Design review of an antibody Fv against an ArsR/SmtB family transcription factor

The target was a metalloregulator ArsR/SmtB family transcription factor.

Target sequence: MENVKILKALAHPTRLHILSLLKSPAQSFTACNNLDKDAVGICVQEMTIVLNISQSTTSQHLSILHDAGLLTSTKIGKYTYFKRNETIIQQFADFVSKEI

Starting Fv, with VH and VL each numbered sequentially: VH: QVQLQESGPGLVKPSETLSLTCTVSGGPVSSPTISVGWIRQPPGKGLEWIGSIYGKWVTTYNPSLKSRVTISVDTSKNQFSLKMNSMTAADTAVYYCARSGGYKPLSLDKKLGNLFDYWGQGTLVTVSS VL: QSALTQPPSVSGAPGQRVAISCTGSSANIGGNQYVHWYQQLPRTAPKLLIYGDSKRPSGVPDRFSGSQSGTSASLVITGLQPEDEADYFCQSYDDDEGVVVFGTGTKVTVL

Structure prediction before any mutation:
């Protein structure tokens, strides 16, 4: 059931690019703090600076990926951090390989 | 060291399609933080950005050219391509490919944008009957 | 169309200081966008000269400096040398249109 929502979330070049950038957060992003980017993930502001699009558009893309289960989020202070949900991504890869 | 080489025809007839290829050597071409842009310069004039491709997925184009431009990547050949339809005499220019890559954002308050640190030597394209 | 405005030309004698302005708008330089500068020697491709408003790549002499304030940026060449005779372009990013924007270009002549 969630696989159709995942397919819809992946059907955008910017969202694929976001997932690629999040494979190695410490290499792709300037830290706005001393948090471990690989463990915690990336906030909307950090992603916006890398994508060169508006913050509202960035937030919409992150929300779509998060609602599909492809990202997890952690709130620390006033910021929400996003990282890849590797379990869901792997389950989707297995679905594609076996069912399509 | 990264090197870029443009290749393609130097002469194109009016209304025909320009097709150029940029071959990249000496560095990665498909990293998520790498982009390639196409820039042109009419003889004796300034630089005009045509468009860029970021990683493998995201293309952006100059709005004035968007309707007739396609940029693509072939990672197996380490190549980027420019296709521009409906060429006119106004499109006569030197065409450059240029790479932006490896730079992390310098701050959270400013966007780095496309930073073109490696350029090809350029290729003159003349549109003439 | 929103190009960044530069003076068409500036000139100076060897050893002198010249400054090149780059004027944009709130949609680009004034919209928290970095400014980059390129040097184009005659019949060659542009070369990155200054990035991130004021940073010099390796191999660029320290007589080249950049700055940004408000909707404008400036490239300064001190101790002007004959080999500095070239065209200079600023570049920024237009956040509203999502596009790369180049300046109109400035020819530097060494007298």
């Amino acid at each position: 059931m969630e696989n159709v929502k995942i397919l819809k979330a992946l059907a955008h070049p910017t969202r694929l690019h976001i997932l690629s950038l999040l494979k190695s957060p410490a290499q792709s992003f300037t830290a706005c703090n001393n948090l471990d980017k690989d463990a915690v993930g990336i906030c909307v502001q950090e992603m916006t600076i890398v994508l060169n699009i508006s913050q509202s558009t960035t937030s919409q893309h992150l929300s779509i990926l998060h609602d599909a289960g492809l990202l997890t989020s952690t709130k620390i202070g006033k910021y929400t951090y996003f990282k890849r949900n590797e379990t869901i991504i792997q389950q989707f890869a297995d679905f594609v390989s076996k069912e399509i | 060291q990264v090197q870029l080489q443009e290749s393609g025809p130097g002469l194109v007839k009016p209304s025909e399609t320009l097709s150029l290829t940029c071959t990249v050597s000496g560095g990665p071409v498909s990293s998520p933080t790498i982009s390639v842009g196409w820039i042109r310069q009419p003889p004796g004039k300034g630089l005009e950005w045509i468009g860029s491709i970021y990683g493998k997925w995201v293309t952006t184009y100059n709005p004035s050219l968007k309707s007739r431009v396609t940029i693509s990547v072939d990672t197996s050949k380490n190549q980027f391509s420019l296709k521009m339809n409906s060429m006119t005499a106004a499109d006569t220019a030197v065409y450059y490919c240029a790479r932006s890559g490896g730079y992390k954002p310098l701050s959270l308050d400013k966007k780095l944008g496309n930073l073109f640190d490696y350029w090809g030597q350029g290729t003159l394209v003349t549109v003439s009957s | 169309q929103s190009a960044l405005t530069q003076p068409p030309s500036v000139s100076g004698a060897p050893g002198q200081r010249v400054a090149i302005s780059c004027t944009g708008s709130s949609a680009n330089i004034g919209g928290n966008q970095y400014v980059h500068w390129y040097q184009q020697l005659p019949r060659t491709a542009p070369k990155l000269l200054i990035y991130g408003d004021s940073k010099r790549p390796s191999g660029v002499p320290d007589r080249f400096s950049g700055s940004q304030s408000g909707t404008s940026a400036s490239l300064v060449i001190t101790g002007l040398q004959p080999e500095d005779e070239a065209d200079y372009f600023c570049q920024s990013y237009d956040d509203d249109e999502g596009v790369v924007v180049f300046g109109t270009g400035t020819k530097v002549t060494v007298l």

All structures and effects on binding described here were computed, and none was tested experimentally.

With VH Y54F installed, the Fv was predicted to be a superior binder. The CDR-H2 tyrosine had only grazed target H17, while phenylalanine lightly touched both H17 and L51. Removing the hydroxyl may have suited the ring to this partly nonpolar spot. The mutant became the current lead.

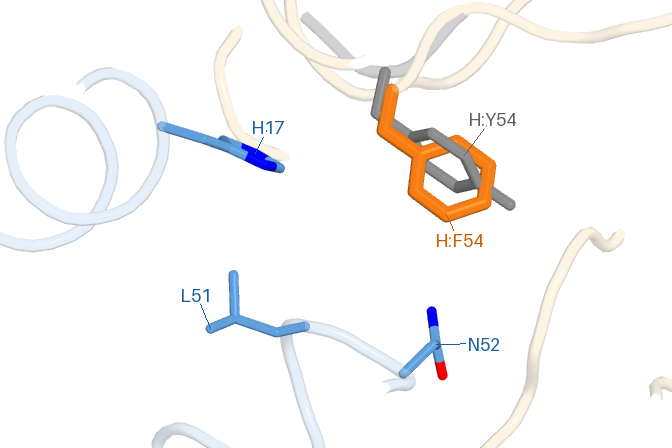
VH Y54F near target H17, L51 and N52, with the old side chain in gray, the new one in orange and target residues in blue. Here and below, any dashes link polar atoms that lie close in one sampled model; only those that persist from model to model count as bonds in the text.

Together, VH P105S, VH L112W and VL Y93F made predicted binding far worse. VH P105 in CDR-H3 had rested against target I49 and V50, VL Y93 had brushed target N52, and VH L112 had made no lasting contact. The mutant could not be placed reliably on the target. Losing proline's nonpolar packing and rigidity was a plausible cause, though the three effects could not be separated.

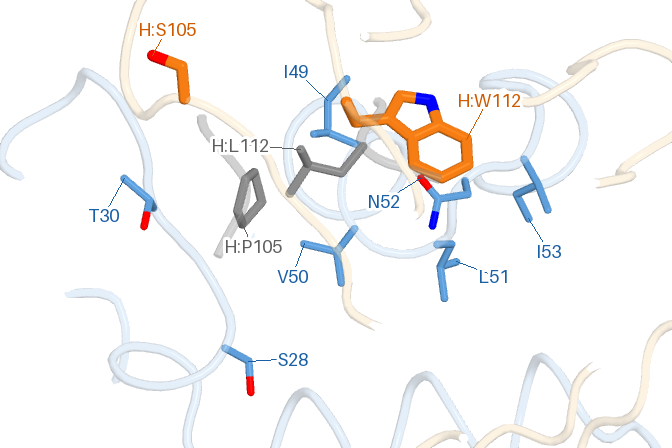
VH P105S and L112W overlaid on the lead's pose, near target T30, I49, V50 and N52.

The combination of VH V58Y, VH K104G and VL Y93S was tried, and modeled binding dropped sharply. In the current lead, VH V58 lay against target P13 and H17, while VH K104 hydrogen-bonded to the backbone of target A26 and leaned on Q27. VL Y93 only skimmed target N52. No dependable complex emerged, perhaps because tyrosine crowded the valine's site or glycine removed the lysine's contacts.

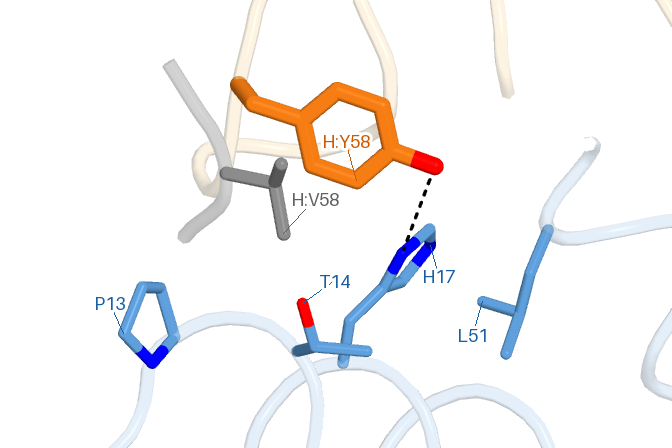
VH V58Y beside target P13, T14, H17 and L51.

VH G101N, Y103R and L112E left the Fv binding more tightly, by prediction. None of these CDR-H3 positions had held a consistent target contact, and afterward only VH E112 reached target N52, faintly. Nearby, VH K104 gained packing against target F29. The substitutions may have adjusted the loop's shape, but none could be credited individually. All three were carried into the current lead.

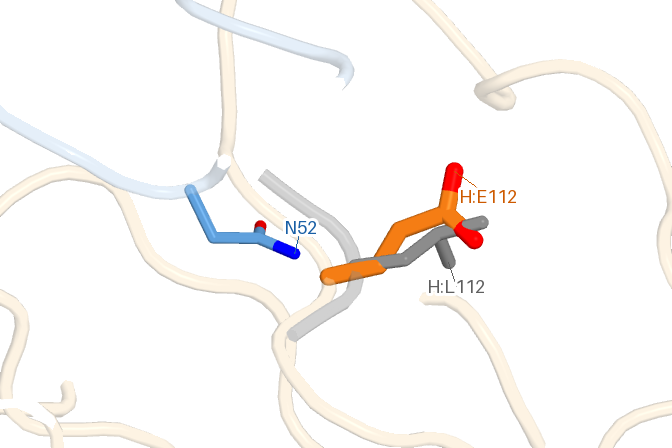
VH L112E beside target N52.

With VH T33V in place, the Fv was expected to be a far poorer binder. The CDR-H1 threonine had sat against target S28, and the mutant had no convincing bound arrangement. Valine is nearly the same size but has a methyl in place of the hydroxyl. This suggested that polarity mattered here, although no hydrogen bond from the threonine to the target was seen.

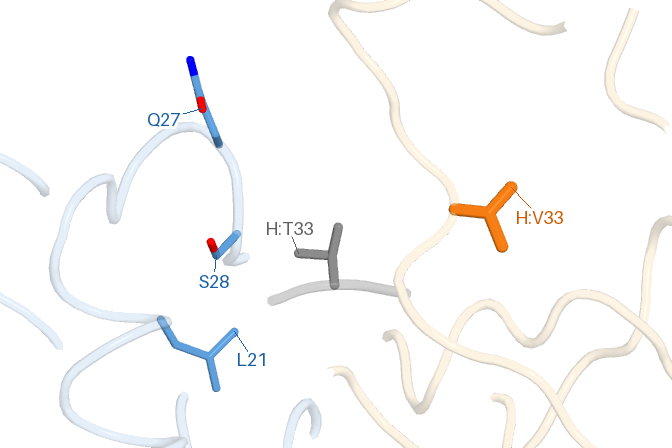
VH T33V overlaid on the lead's pose, near target L21, Q27 and S28.

VL Y93W made the Fv bind much worse in the model. In the current lead, this CDR-L3 tyrosine packed against target N52 and hydrogen-bonded to its backbone. With tryptophan, the binding geometry became uncertain. The larger ring, which lacks tyrosine's hydroxyl, may have been unable to fit the same way.

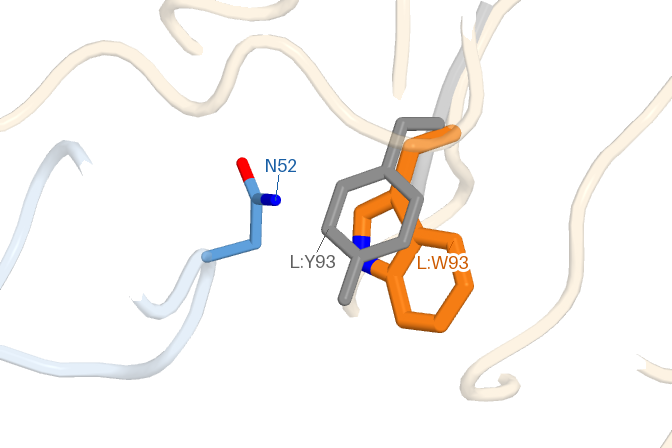
VL Y93W overlaid on the lead's pose, beside target N52.

When VH V36W was tried, predicted binding fell steeply. Neither residue at this CDR-H1 position kept contact with the target, yet three CDR-H3 hydrogen bonds disappeared: VH K104 to target A26, VH L108 to target Q45, and VH K111 to target I53. The bulky ring probably disturbed the antibody's own packing and shifted the binding loop.

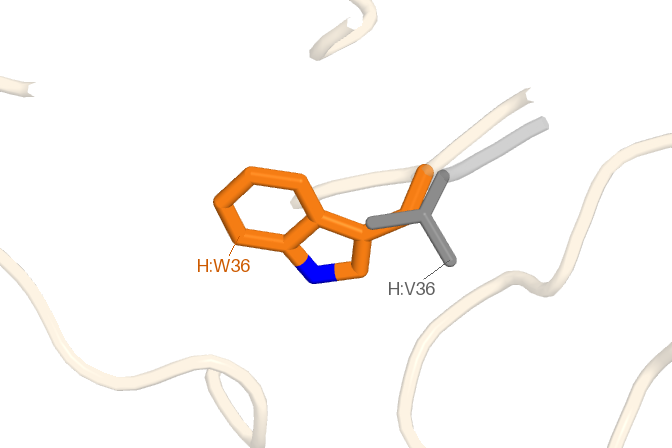
VH V36W, with no target residue close enough to be drawn.

VL G98N probably left the Fv binding about as tightly, going by the model. This CDR-L3 position stayed out of regular contact with the target. Around target N52, a hydrogen bond from VL Q33 appeared, while the VH G113 backbone hydrogen bond and VL Y93 packing were lost. These changes may have offset each other, and the substitution was not kept.

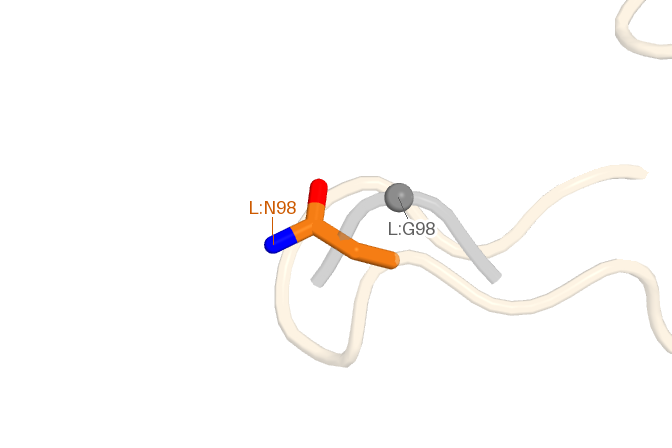
VL G98N, with no target residue near enough to appear.

Carrying VH L115T, VL Y93W and VL V99S, the Fv was predicted to be a greatly inferior binder. Of the original residues, only VL Y93 had engaged the target, at N52, and the mutant gave no trustworthy complex. VL Y93W alone had already done similar harm to the same lead, so it could have been sufficient here. The effects of the other two remained unknown.

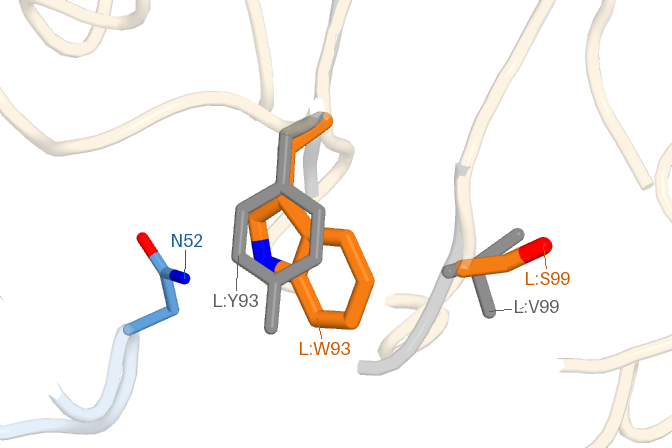
VL Y93W and V99S overlaid on the lead's pose, near target N52.

VH W57I, P105L and L108I jointly made computed binding far weaker. VH W57 had covered target P13, L16 and H17. VH P105 had packed against target T30, I49 and V50, and VH L108 against target C32, E46 and I49, with backbone hydrogen bonds to target T30 and Q45, respectively. The mutant's position on the target was unresolved. All three replacements were nonpolar, which suggested that shape mattered at one or more of these sites.

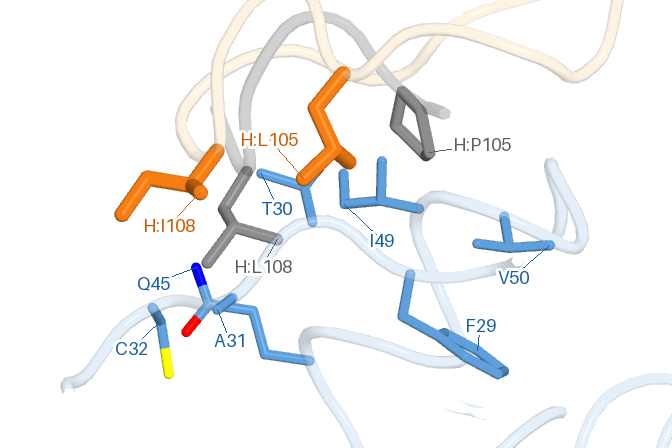
VH L108I and P105L overlaid on the lead's pose, near target T30, C32, Q45, I49 and V50.

VH T33I was tried, and binding dropped heavily, per the model. Threonine had packed against target S28, whereas isoleucine yielded no reliable placement. Like valine, it kept threonine's branching but lacked its hydroxyl, strengthening the inference that this position needed a small polar side chain.

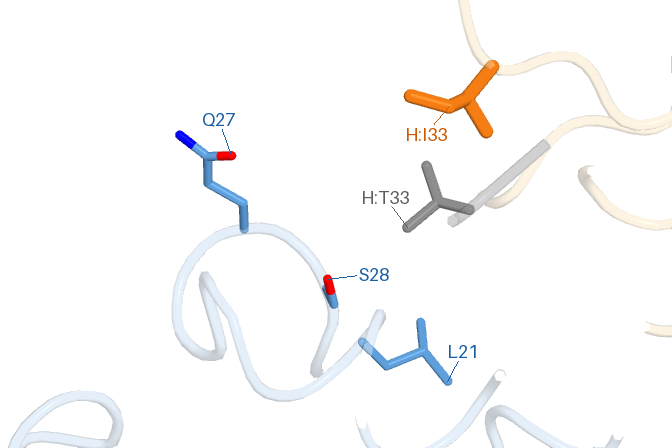
VH T33I overlaid on the lead's pose, near target L21, Q27 and S28.

VH S31G with VL D95S left the Fv with tighter predicted binding. The CDR-L3 aspartate had only brushed target N52 and I53, while serine settled against N52. VH position 31 had no persistent contact before or after. Hydrogen bonds formed between the backbones of VH E112 and target I49, and between VL Q33 and target N52. Those from the VH L108 backbone to target Q45 and the VH G113 backbone to target N52 were lost. A small neutral residue may have fitted better beside the asparagine, but the glycine could also have contributed. Both substitutions joined the current lead.

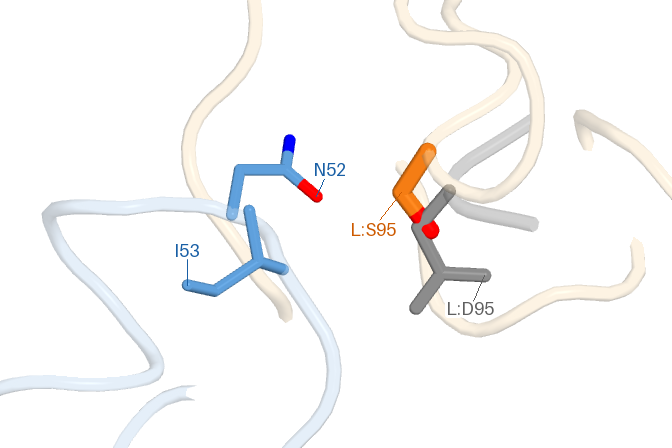
VL D95S beside target N52 and I53.

With VH P105Y installed, the Fv was modeled as an inferior binder. Proline had nestled against target F29, T30, I49 and V50, with a backbone hydrogen bond to T30. Tyrosine made only glancing contact with target T30 and I49, and VH L108 lost its packing against target E46. Proline's compact ring seemed both to fit this surface and to position the neighboring part of the loop.

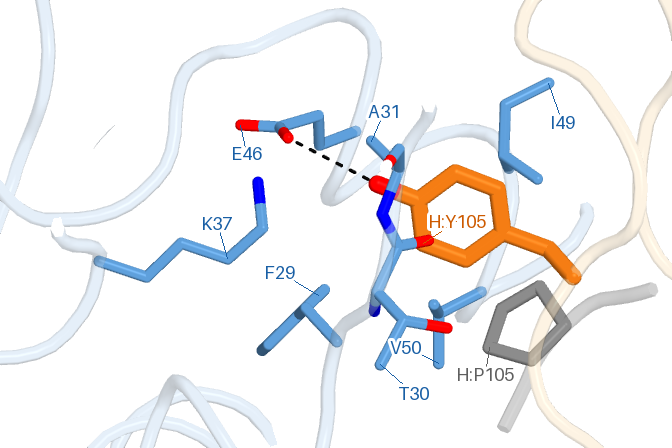
VH P105Y among target F29, T30, E46, I49 and V50.

VH K104H made the Fv bind far worse, according to the prediction. Lysine had hydrogen-bonded to the backbone of target A26 and lain along Q27, and no well-defined complex was found with histidine. Being shorter, less flexible and mostly uncharged, histidine may have been unable to reproduce that interaction.

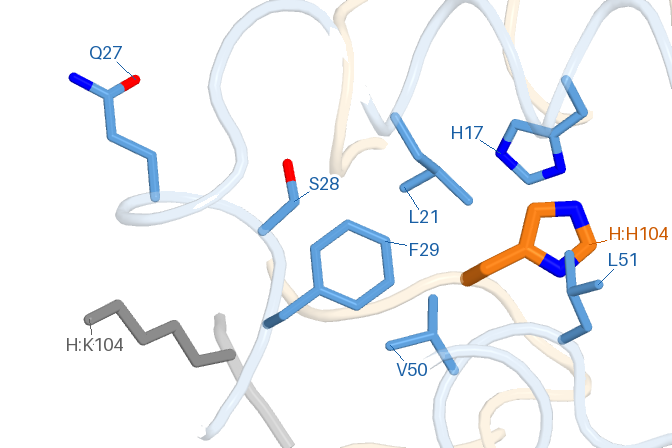
VH K104H overlaid on the lead's pose, near target Q27, S28 and F29.

With VH L108F tried, modeled binding held roughly steady. Leucine had contacted target T30, C32, E46 and I49, whereas phenylalanine packed only against C32. Meanwhile VH K104 gained packing against target S28. That gain may have compensated, though the contacts did not fully explain the tolerance. Leucine was retained.

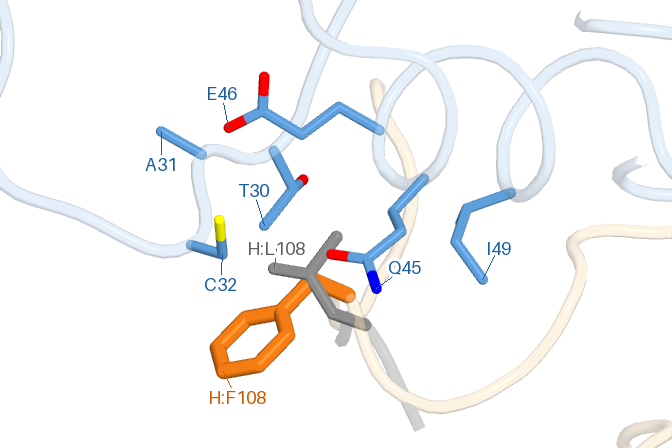
VH L108F among target T30, C32, E46 and I49.

VH F54I was expected to leave the Fv binding about as tightly. Phenylalanine had packed against target H17 and V50 in the current lead. Isoleucine only grazed H17, and the VH P32 backbone lost its hydrogen bond to that histidine. The contacts did not explain why these losses cost so little. The current lead kept phenylalanine.

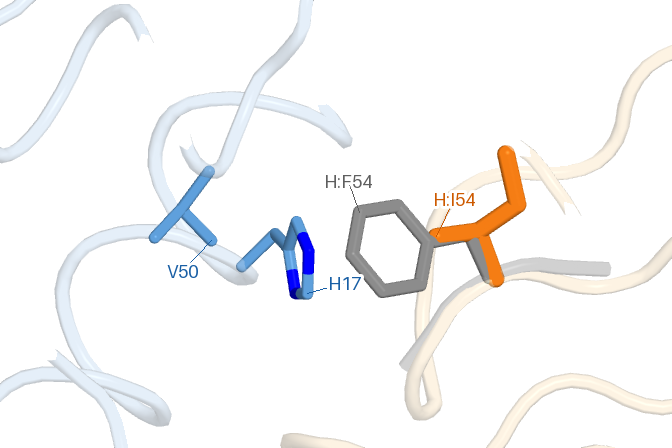
VH F54I beside target H17 and V50.

With VH K111E in place, the Fv was predicted to be a much weaker binder. The CDR-H3 lysine had lain against target N52 and hydrogen-bonded to the backbone of I53, and the mutant had no credible bound position. Glutamate is shorter, reverses the charge and cannot donate a side-chain hydrogen bond to a backbone carbonyl, any of which could have mattered.

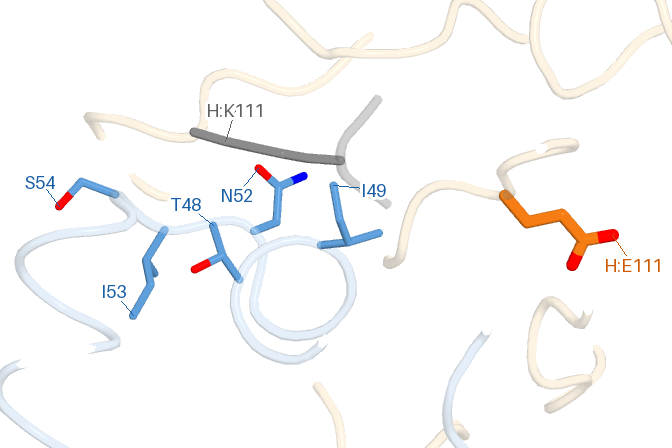
VH K111E overlaid on the lead's pose, near target I49, N52, I53 and S54.

The best design overall carried VH S31G, Y54F, G101N, Y103R and L112E, together with VL D95S. Its interface was modeled with confidence, and its predicted binding was far better than that of the starting Fv.

Final sequence: VH: QVQLQESGPGLVKPSETLSLTCTVSGGPVSGPTISVGWIRQPPGKGLEWIGSIFGKWVTTYNPSLKSRVTISVDTSKNQFSLKMNSMTAADTAVYYCARSNGRKPLSLDKKEGNLFDYWGQGTLVTVSS VL: QSALTQPPSVSGAPGQRVAISCTGSSANIGGNQYVHWYQQLPRTAPKLLIYGDSKRPSGVPDRFSGSQSGTSASLVITGLQPEDEADYFCQSYDSDEGVVVFGTGTKVTVL

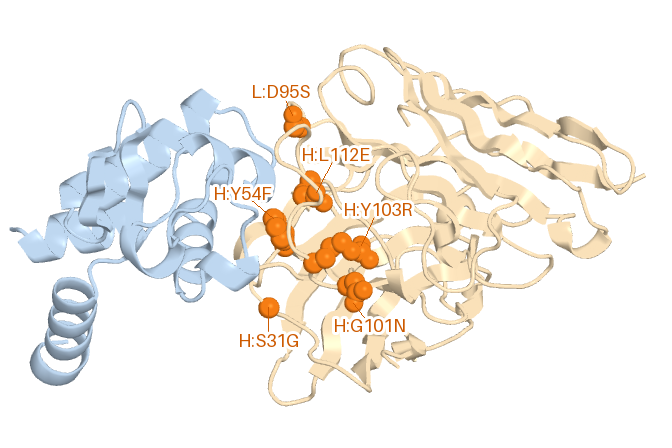
The whole final complex, with the target in pale blue, the binder in pale orange and side chains that differ from the start as orange spheres.

The predictions favored an interface carried mainly by VH. In CDR-H3, they preferred long, positively charged hydrogen-bond donors at VH K104 and K111, reaching the target backbone at A26 and I53. They also preferred compact proline at VH 105 against target F29, T30, I49 and V50. VH 108, beside target C32, accepted either leucine or phenylalanine.

Along the target helix from P13 to L21, the favored design presented nonpolar VH P32, F54, W57 and V58. Phenylalanine did better than tyrosine at VH 54, and isoleucine later did about as well as phenylalanine. The other three positions were never varied alone, so their support came mainly from contacts. Beside target S28, the predictions strongly preferred polar threonine at VH 33.

Around target N52, the favored arrangement combined the VH E112 backbone with neutral polar groups from VL Q33, Y93 and S95, although VH E112 and VL S95 each arrived with other substitutions. The predictions argued against valine or isoleucine at VH 33, tryptophan at VH 36 or VL 93, histidine at VH 104, tyrosine at VH 105 and glutamate at VH 111.